Nanobody edits against the Galbibacter nucleoid-associated protein JoomaDRAFT_3351

The target is JoomaDRAFT_3351, a nucleoid-associated protein from Galbibacter, and the sequence here may cover just one domain. The site combines a β-strand, nearby loops and one face of a helix.

Target: MFGDLMGMMGKLKETQQKIEETKKRLDTITVSEESADKLLSITMTANRELKSLEINDELLQDKEQLEDYLVLHINKAIEQATKINEAELGAVAKEGMPNIPGMDMFK

Starting nanobody: QVQLVESGGGLVQAGDSLTLSCAASGRTSSISTMGWFRQHPGKEREFVASIFRIGDLEYYADSVKGRFTISRDDVKNMVYLQMNSLKPEDTAVYYCAAINADQYSSSPSNYQYWGQGTQVTVSS

Predicted complex (target, then binder):
């Protein structure tokens, strides 16, 4: 019983370190979103930091169209980045869930 | 250098199912994303589905959600596209593609490696 608790506490500390390392690694993973007509391209990290925007001059001719494209495609990039972010951090957090001391007694 | 070879295309009837396969060889350890694109006659390649190595995250174009499933077999270095409830609109050349970086994208511009393509024809 006491050894299981100490093992669980060690696992929790190790998991927190892995979470911090994963957060840093997510800065190196990117998502690229491009409009179907290729007039707008967006690159963003898996921590949702926008890295670049490439806007074709054709979009500069219509302010409202440009604004609509930006809203649509930035939100799509955020959605893709969030899926990766949650999958990576969720897997690490789930892997670190220790056995609860006394669980065998509840059987 | 990575080589991609598609197989499994053919002529089928509307409502049928078909499985496409993509065999990857060469320096595959750095491949983060594998996916499928298709090209209708006279049009640009369009995104169909992709799978990211971490978490096996799957992405699908809206036009194929619920009908197509992407999967992979790391032991065989294979990626599959299961196509169910096929429609005449699905007629196209299907390409397997890969990204050699830690990157997700639905844009063909971000894929470095491409297969030769396999024809899928769905008759009504």
């Amino acid at each position: 019983m006491f050894g299981d608790l100490m093992g669980m506490m060690g696992k929790l500390k190790e998991t927190q370190q892995k979470i911090e390392e994963t957060k840093k690694r997510l800065d190196t993973i990117t998502v690229s979103e491009e409009s179907a007509d290729k007039l707008l391209s967006i690159t963003m990290t898996a921590n949702r930091e926008l890295k670049s925007l490439e806007i074709n001059d054709e979009l500069l001719q219509d302010k409202e169209q440009l604004e609509d494209y930006l809203v649509l495609h930035i939100n799509k990039a955020i959605e893709q980045a969030t899926k990766i972010n949650e999958a990576e951090l969720g897997a690490v957090a789930k892997e670190g869930m220790p056995n609860i001391p006394g669980m065998d007694m509840f059987k | 250098q990575v080589q991609l070879v598609e197989s499994g295309g053919g002529l089928v009837q509307a409502g049928d199912s078909l499985t496409l396969s993509c065999a990857a060889s060469g320096r595959t350890s750095s491949i983060s994303t594998m996916g499928w694109f298709r090209q209708h006659p006279g049009k640009e390649r369009e995104f169909v589905a992709s799978i990211f190595r971490i978490g096996d995250l799957e992405y699908y174009a809206d036009s194929v959600k619920g009908r197509f499933t992407i999967s992979r077999d790391d032991v065989k270095n294979m990626v599959y596209l299961q196509m169910n409830s096929l429609k005449p609109e699905d007629t196209a050349v299907y390409y397997c593609a890969a990204i050699n970086a830690d990157q997700y994208s639905s844009s063909p511009s971000n894929y470095q490696y491409w297969g030769q393509g396999t024809q899928v024809t769905v008759s009504s």

All structures and binding outcomes here come from computer prediction, and none is measured in an assay. Numbering runs sequentially along each chain, with no antibody scheme.

At the start, the binder's CDR3 runs along the target strand, with D102 and Y104 making backbone hydrogen bonds to T30 and S32. In CDR2, F52, L57 and Y59 cover target helix residues Q80, K83, I84 and A87. Framework E44 forms a salt bridge with target K38. Every edit is to the binder, and each variant is built on and compared with the current lead.

1. The S106G/S107K change is predicted to hurt binding. In the lead, CDR3's S106 only grazes target S32 and E33, while S107 hydrogen-bonds to E34. The variant has no reliable pose. Glycine may loosen the loop, but the two edits can't be separated here.

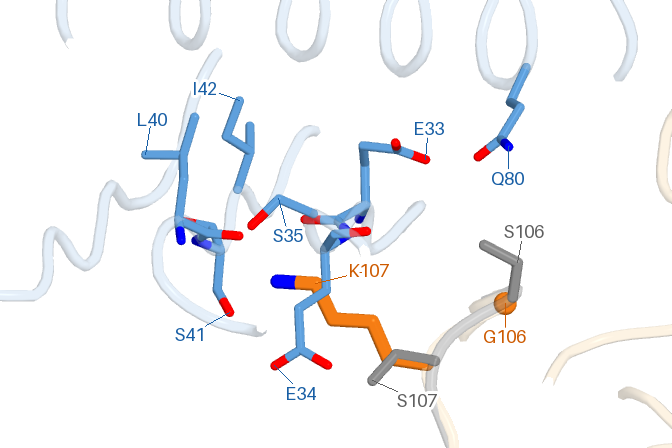
S106G/S107K laid onto the earlier pose near target E33, E34 and S41, with old side chains gray, new ones orange and target residues blue. Throughout, dashed lines are the polar contacts of just the one model drawn; a bond that most other predictions lack is treated as absent in the text.

2. S105T on the target: predicted impairment. This CDR3 serine lies against target S32 and hydrogen-bonds to its backbone. Threonine keeps the hydroxyl, yet the model can't place the binder with confidence. The extra methyl may be awkward so close to the strand.

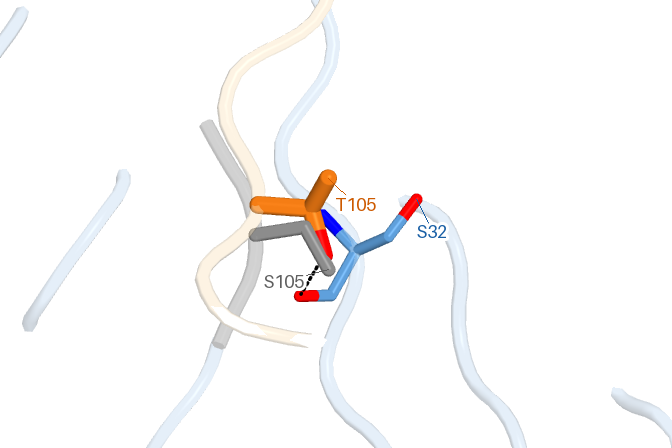
S105T beside target S32.

3. The Y59L variant is expected to bind less strongly. The CDR2 tyrosine rests on target Q80 and K83, and with leucine no dependable pose emerges. A flat ring with a polar tip plausibly suits those long polar side chains better. The starting design remains the lead.

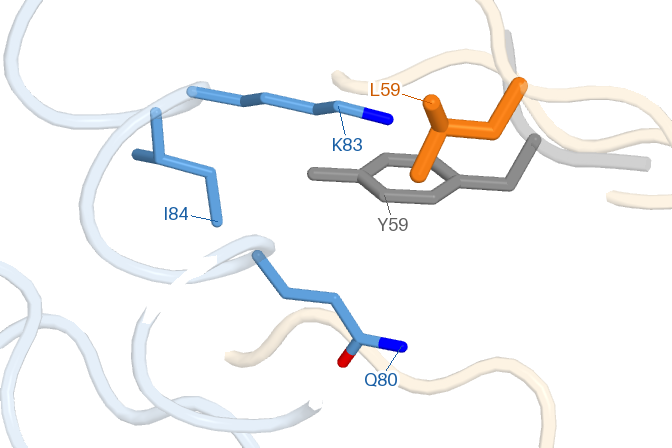
Y59L by target Q80, K83 and I84.

4. Y104W is predicted to make the binder much tighter, and it becomes the current lead. Both CDR3 residues hold the backbone bonds to target T30 and S32 and touch V31, but tryptophan trades I84 for S32 and Q80. The larger ring may better fill the space between strand and helix. Elsewhere, binder R45 gains a backbone hydrogen bond to K38, I54 reaches A87, and D62 forms a salt bridge with K76.

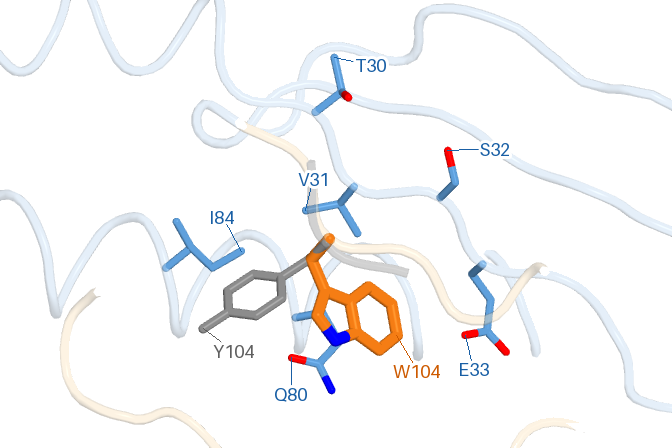
Y104W among target T30, V31, S32, Q80 and I84.

5. The D102F/S105T change is predicted to hurt binding badly. Binder D102 sits against target I29 and pairs with the T30 backbone, while S105 bonds to the S32 backbone. No convincing pose survives. S105T has already fared poorly alone, so the phenylalanine's share is unclear.

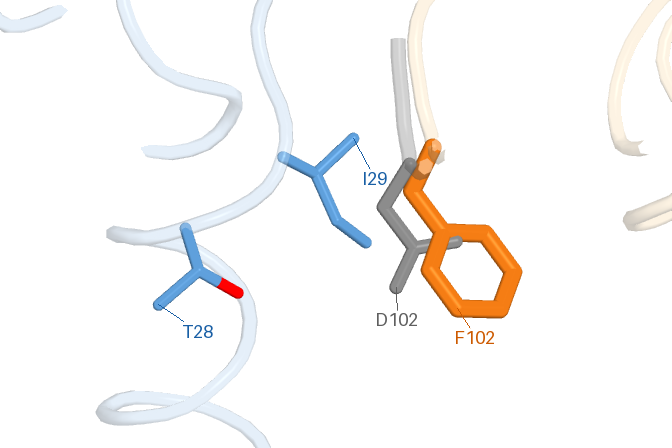
D102F near target T28 and I29.

6. A101V/W104Y on the target: a large predicted impairment. Neither alanine nor valine at CDR3 position 101 makes steady contact. Tyrosine keeps the backbone pairing and touches target V31 and Q80, but no longer nestles against S32. Binder I54 leaves A87, while F52 picks up I29. Losing the tryptophan is the natural suspect given variant 4, though valine may contribute.

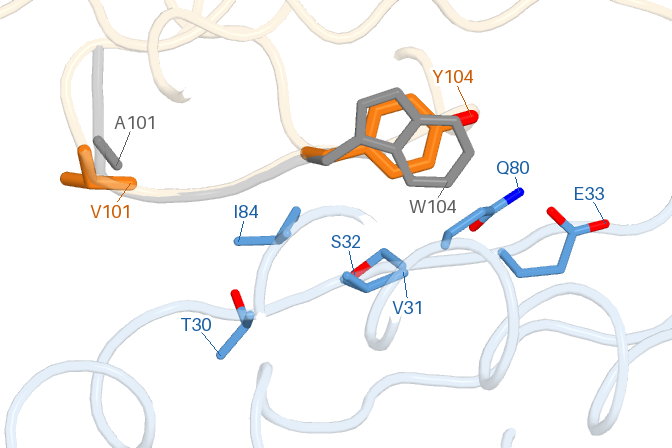
A101V/W104Y with target T30, V31, S32 and Q80.

7. The P108E variant is predicted to bind more strongly, and it takes over as lead. The CDR3 proline merely brushes target E34 and K38, whereas glutamate forms a salt bridge with K38. Binder W104 also gains contact with I84. Giving that loop lysine another acidic partner is the simplest explanation.

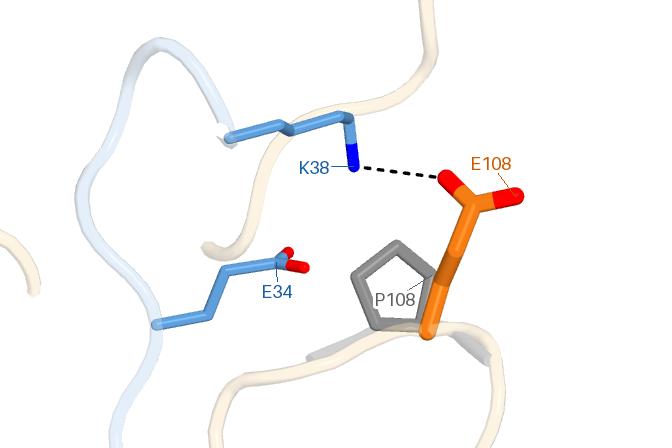
P108E near target E34 and K38.

8. S106R is expected to make the binder much looser. In this lead, S106 has a backbone hydrogen bond with target S32 and also bonds to the E34 backbone. Arginine keeps both and adds a salt bridge to E33, but brings positive charge near target K76. Binder I54 gains I84, while the D62 bridge to K76 and the Q103 contact with T30 disappear. Bulk and repulsion may outweigh the new bridge.

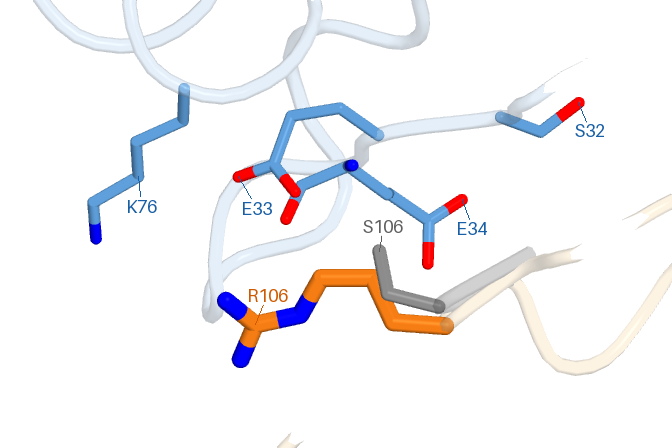
S106R with target S32, E33, E34 and K76.

9. The Y59W/S107G change is expected to hurt binding severely. Binder Y59 had been leaning on target Q80 and S107 bonding to E34, and the variant can't be placed reliably. A bulkier ring at the helix or a missing side chain at the strand could be responsible.

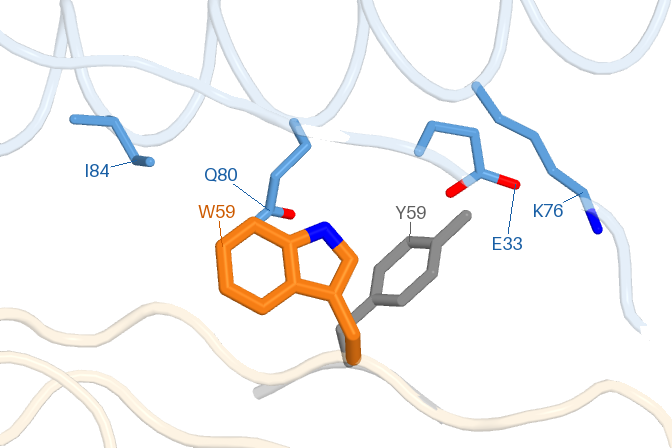
Y59W laid onto the earlier pose near target E33, K76, Q80 and I84.

10. D102L/E108P on the target: a large computed impairment. Leucine preserves the aspartate's contact with target I29 and its backbone bond to T30. Proline gives up the K38 salt bridge, and binder W104 loses I84. That undoes variant 7 and probably explains some of the drop, but leucine isn't tested alone.

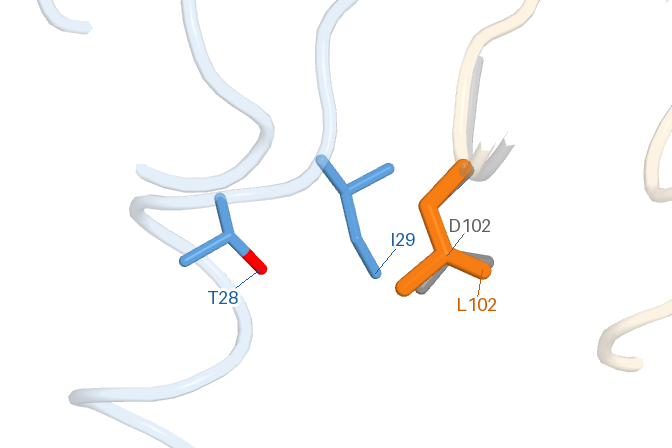
D102L near target T28 and I29.

11. The S106K variant is predicted to bind far less strongly. Lysine bridges to target E33 and touches E34, but loses both of serine's hydrogen bonds to the strand. Binder S107 also stops resting on E34, although W104 gains K83. As with arginine, reaching E33 doesn't appear to pay for a long side chain here.

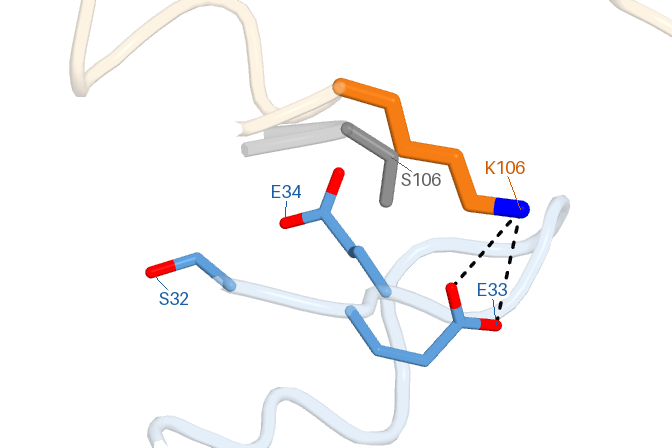
S106K beside target S32, E33 and E34.

12. S106H is expected to make the binder looser. Histidine gives up the bonds to target S32 and E34 to lie against Q80 and hydrogen-bond to it. The binder's D62 loses K76, and Q103 loses T30. Three larger residues have now fared worse than serine, which suggests limited room.

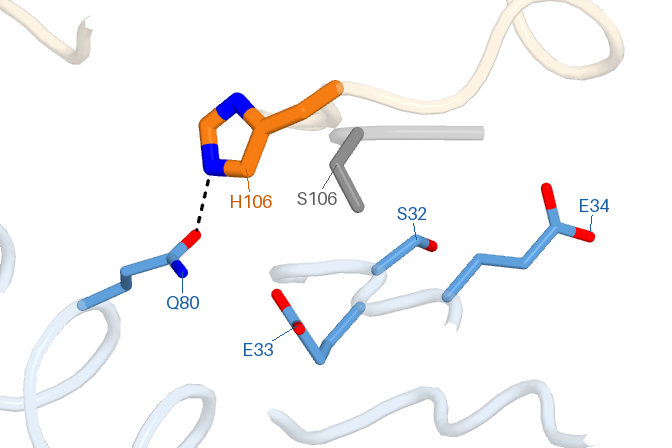
S106H with target S32, E33, E34 and Q80.

13. The G55I change is predicted to hurt binding. The CDR2 glycine has no steady contact, while isoleucine reaches target A87 and E88. However, binder I54 loses E88 and W104 loses I84. The added bulk may displace its neighbours, or the loop may need glycine's flexibility.

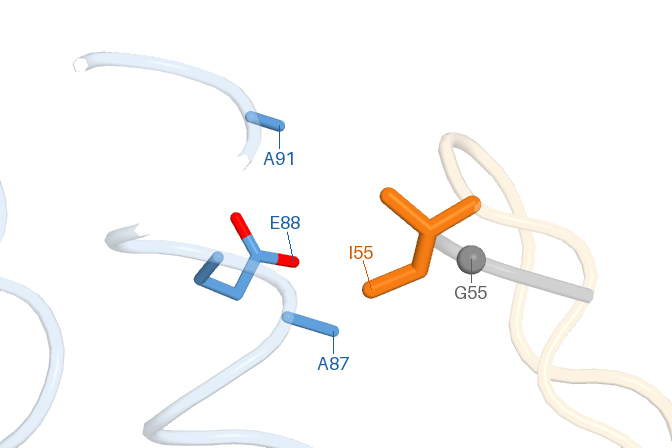
G55I by target A87, E88 and A91.

14. S107K on the target: predicted improvement, giving a new lead. Lysine drops serine's hydrogen bond to target E34 but still lies along it, extending to a hydrogen bond with S41 and a salt bridge with E54. Binder D102 also gains a bridge to R25. Length and charge both seem to suit this acidic patch. The same edit appears in variant 1, so that loss may reflect S106G or the earlier background.

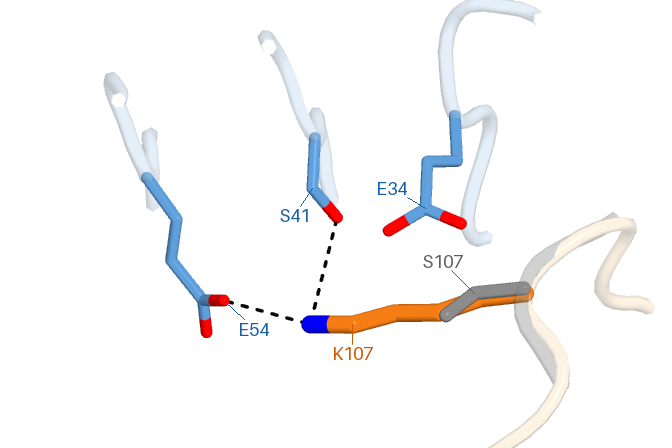
S107K with target E34, S41 and E54.

15. The I54T/L57I variant is expected to bind more strongly, and both CDR2 edits carry forward. Threonine stays against target A87 and E88 and adds a hydrogen bond to E88. Isoleucine covers K83, I84 and A87, just as leucine did. Binder Y59 picks up Q80 and K107 picks up S32, while N110 loses its bond to S32. A hydroxyl beside a glutamate makes chemical sense, but neither edit is isolated.

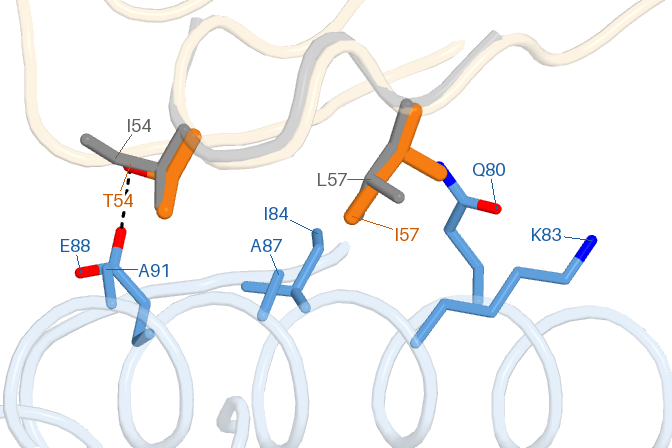
I54T/L57I along target K83, I84, A87 and E88.

16. I57F/K107H is predicted to make the binder much looser. Phenylalanine shifts from target A87 toward Q80, keeping K83 and I84. Histidine hydrogen-bonds to E34 but loses S32, S41 and the E54 bridge. Binder T54 loses A87 and its E88 bond, and E44 loses K38. Binder F52 gains I29, and R53 bridges to E88 but sits near the like-charged R25. Both loops are disturbed, so either edit could be to blame.

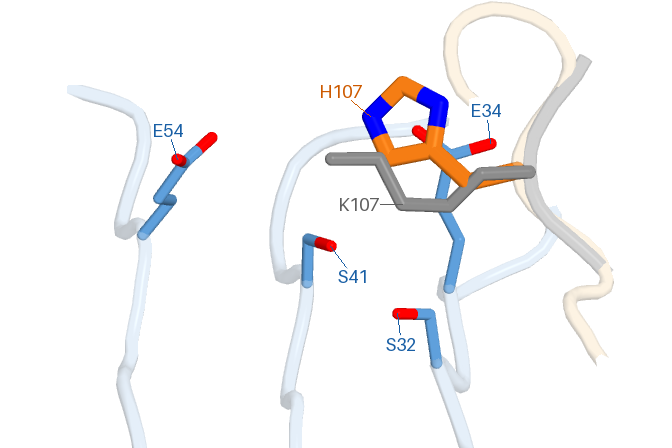
K107H near target S32, E34, S41 and E54.

The best design overall is variant 15, carrying I54T/L57I/Y104W/S107K/P108E. It has a confidently modelled interface and is predicted to bind far better than the start.

Final nanobody: QVQLVESGGGLVQAGDSLTLSCAASGRTSSISTMGWFRQHPGKEREFVASIFRTGDIEYYADSVKGRFTISRDDVKNMVYLQMNSLKPEDTAVYYCAAINADQWSSKESNYQYWGQGTQVTVSS

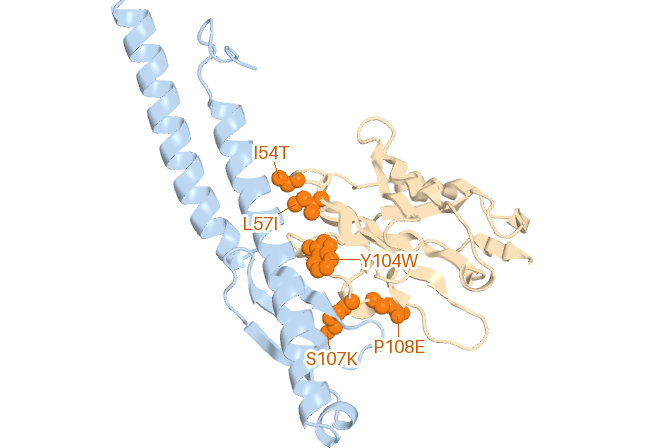
The final complex, with the target pale blue, the binder pale orange and side chains that differ from the start as orange spheres.

So what does this target want? The predictions favor a CDR3 that pairs with the backbone of target T30 and S32 through binder positions 102, 104 and 106. Tryptophan at 104 spans strand and helix, touching V31, Q80 and I84, and small serines are preferred at 105 and 106.

Around that core, they favor matched charges: binder K107 for target E54, E108 and E44 for K38, D62 for K76, and D102 for R25, although D102 also lies near E88. On the helix, the favored set is binder F52 and an aliphatic residue at 57 over I84, threonine at 54 beside E88, and tyrosine at 59, which touches Q80 and hydrogen-bonds to E33.

The predictions argue against large or basic side chains at 106, threonine at 105, isoleucine at 55 and leucine at 59. Hydrophobic residues at 102, W59, F57, V101, G106, and glycine or histidine at 107 appear only in losing pairs, so the case against them is weaker. Be wary of any new contact, even a salt bridge, that comes at the cost of existing ones.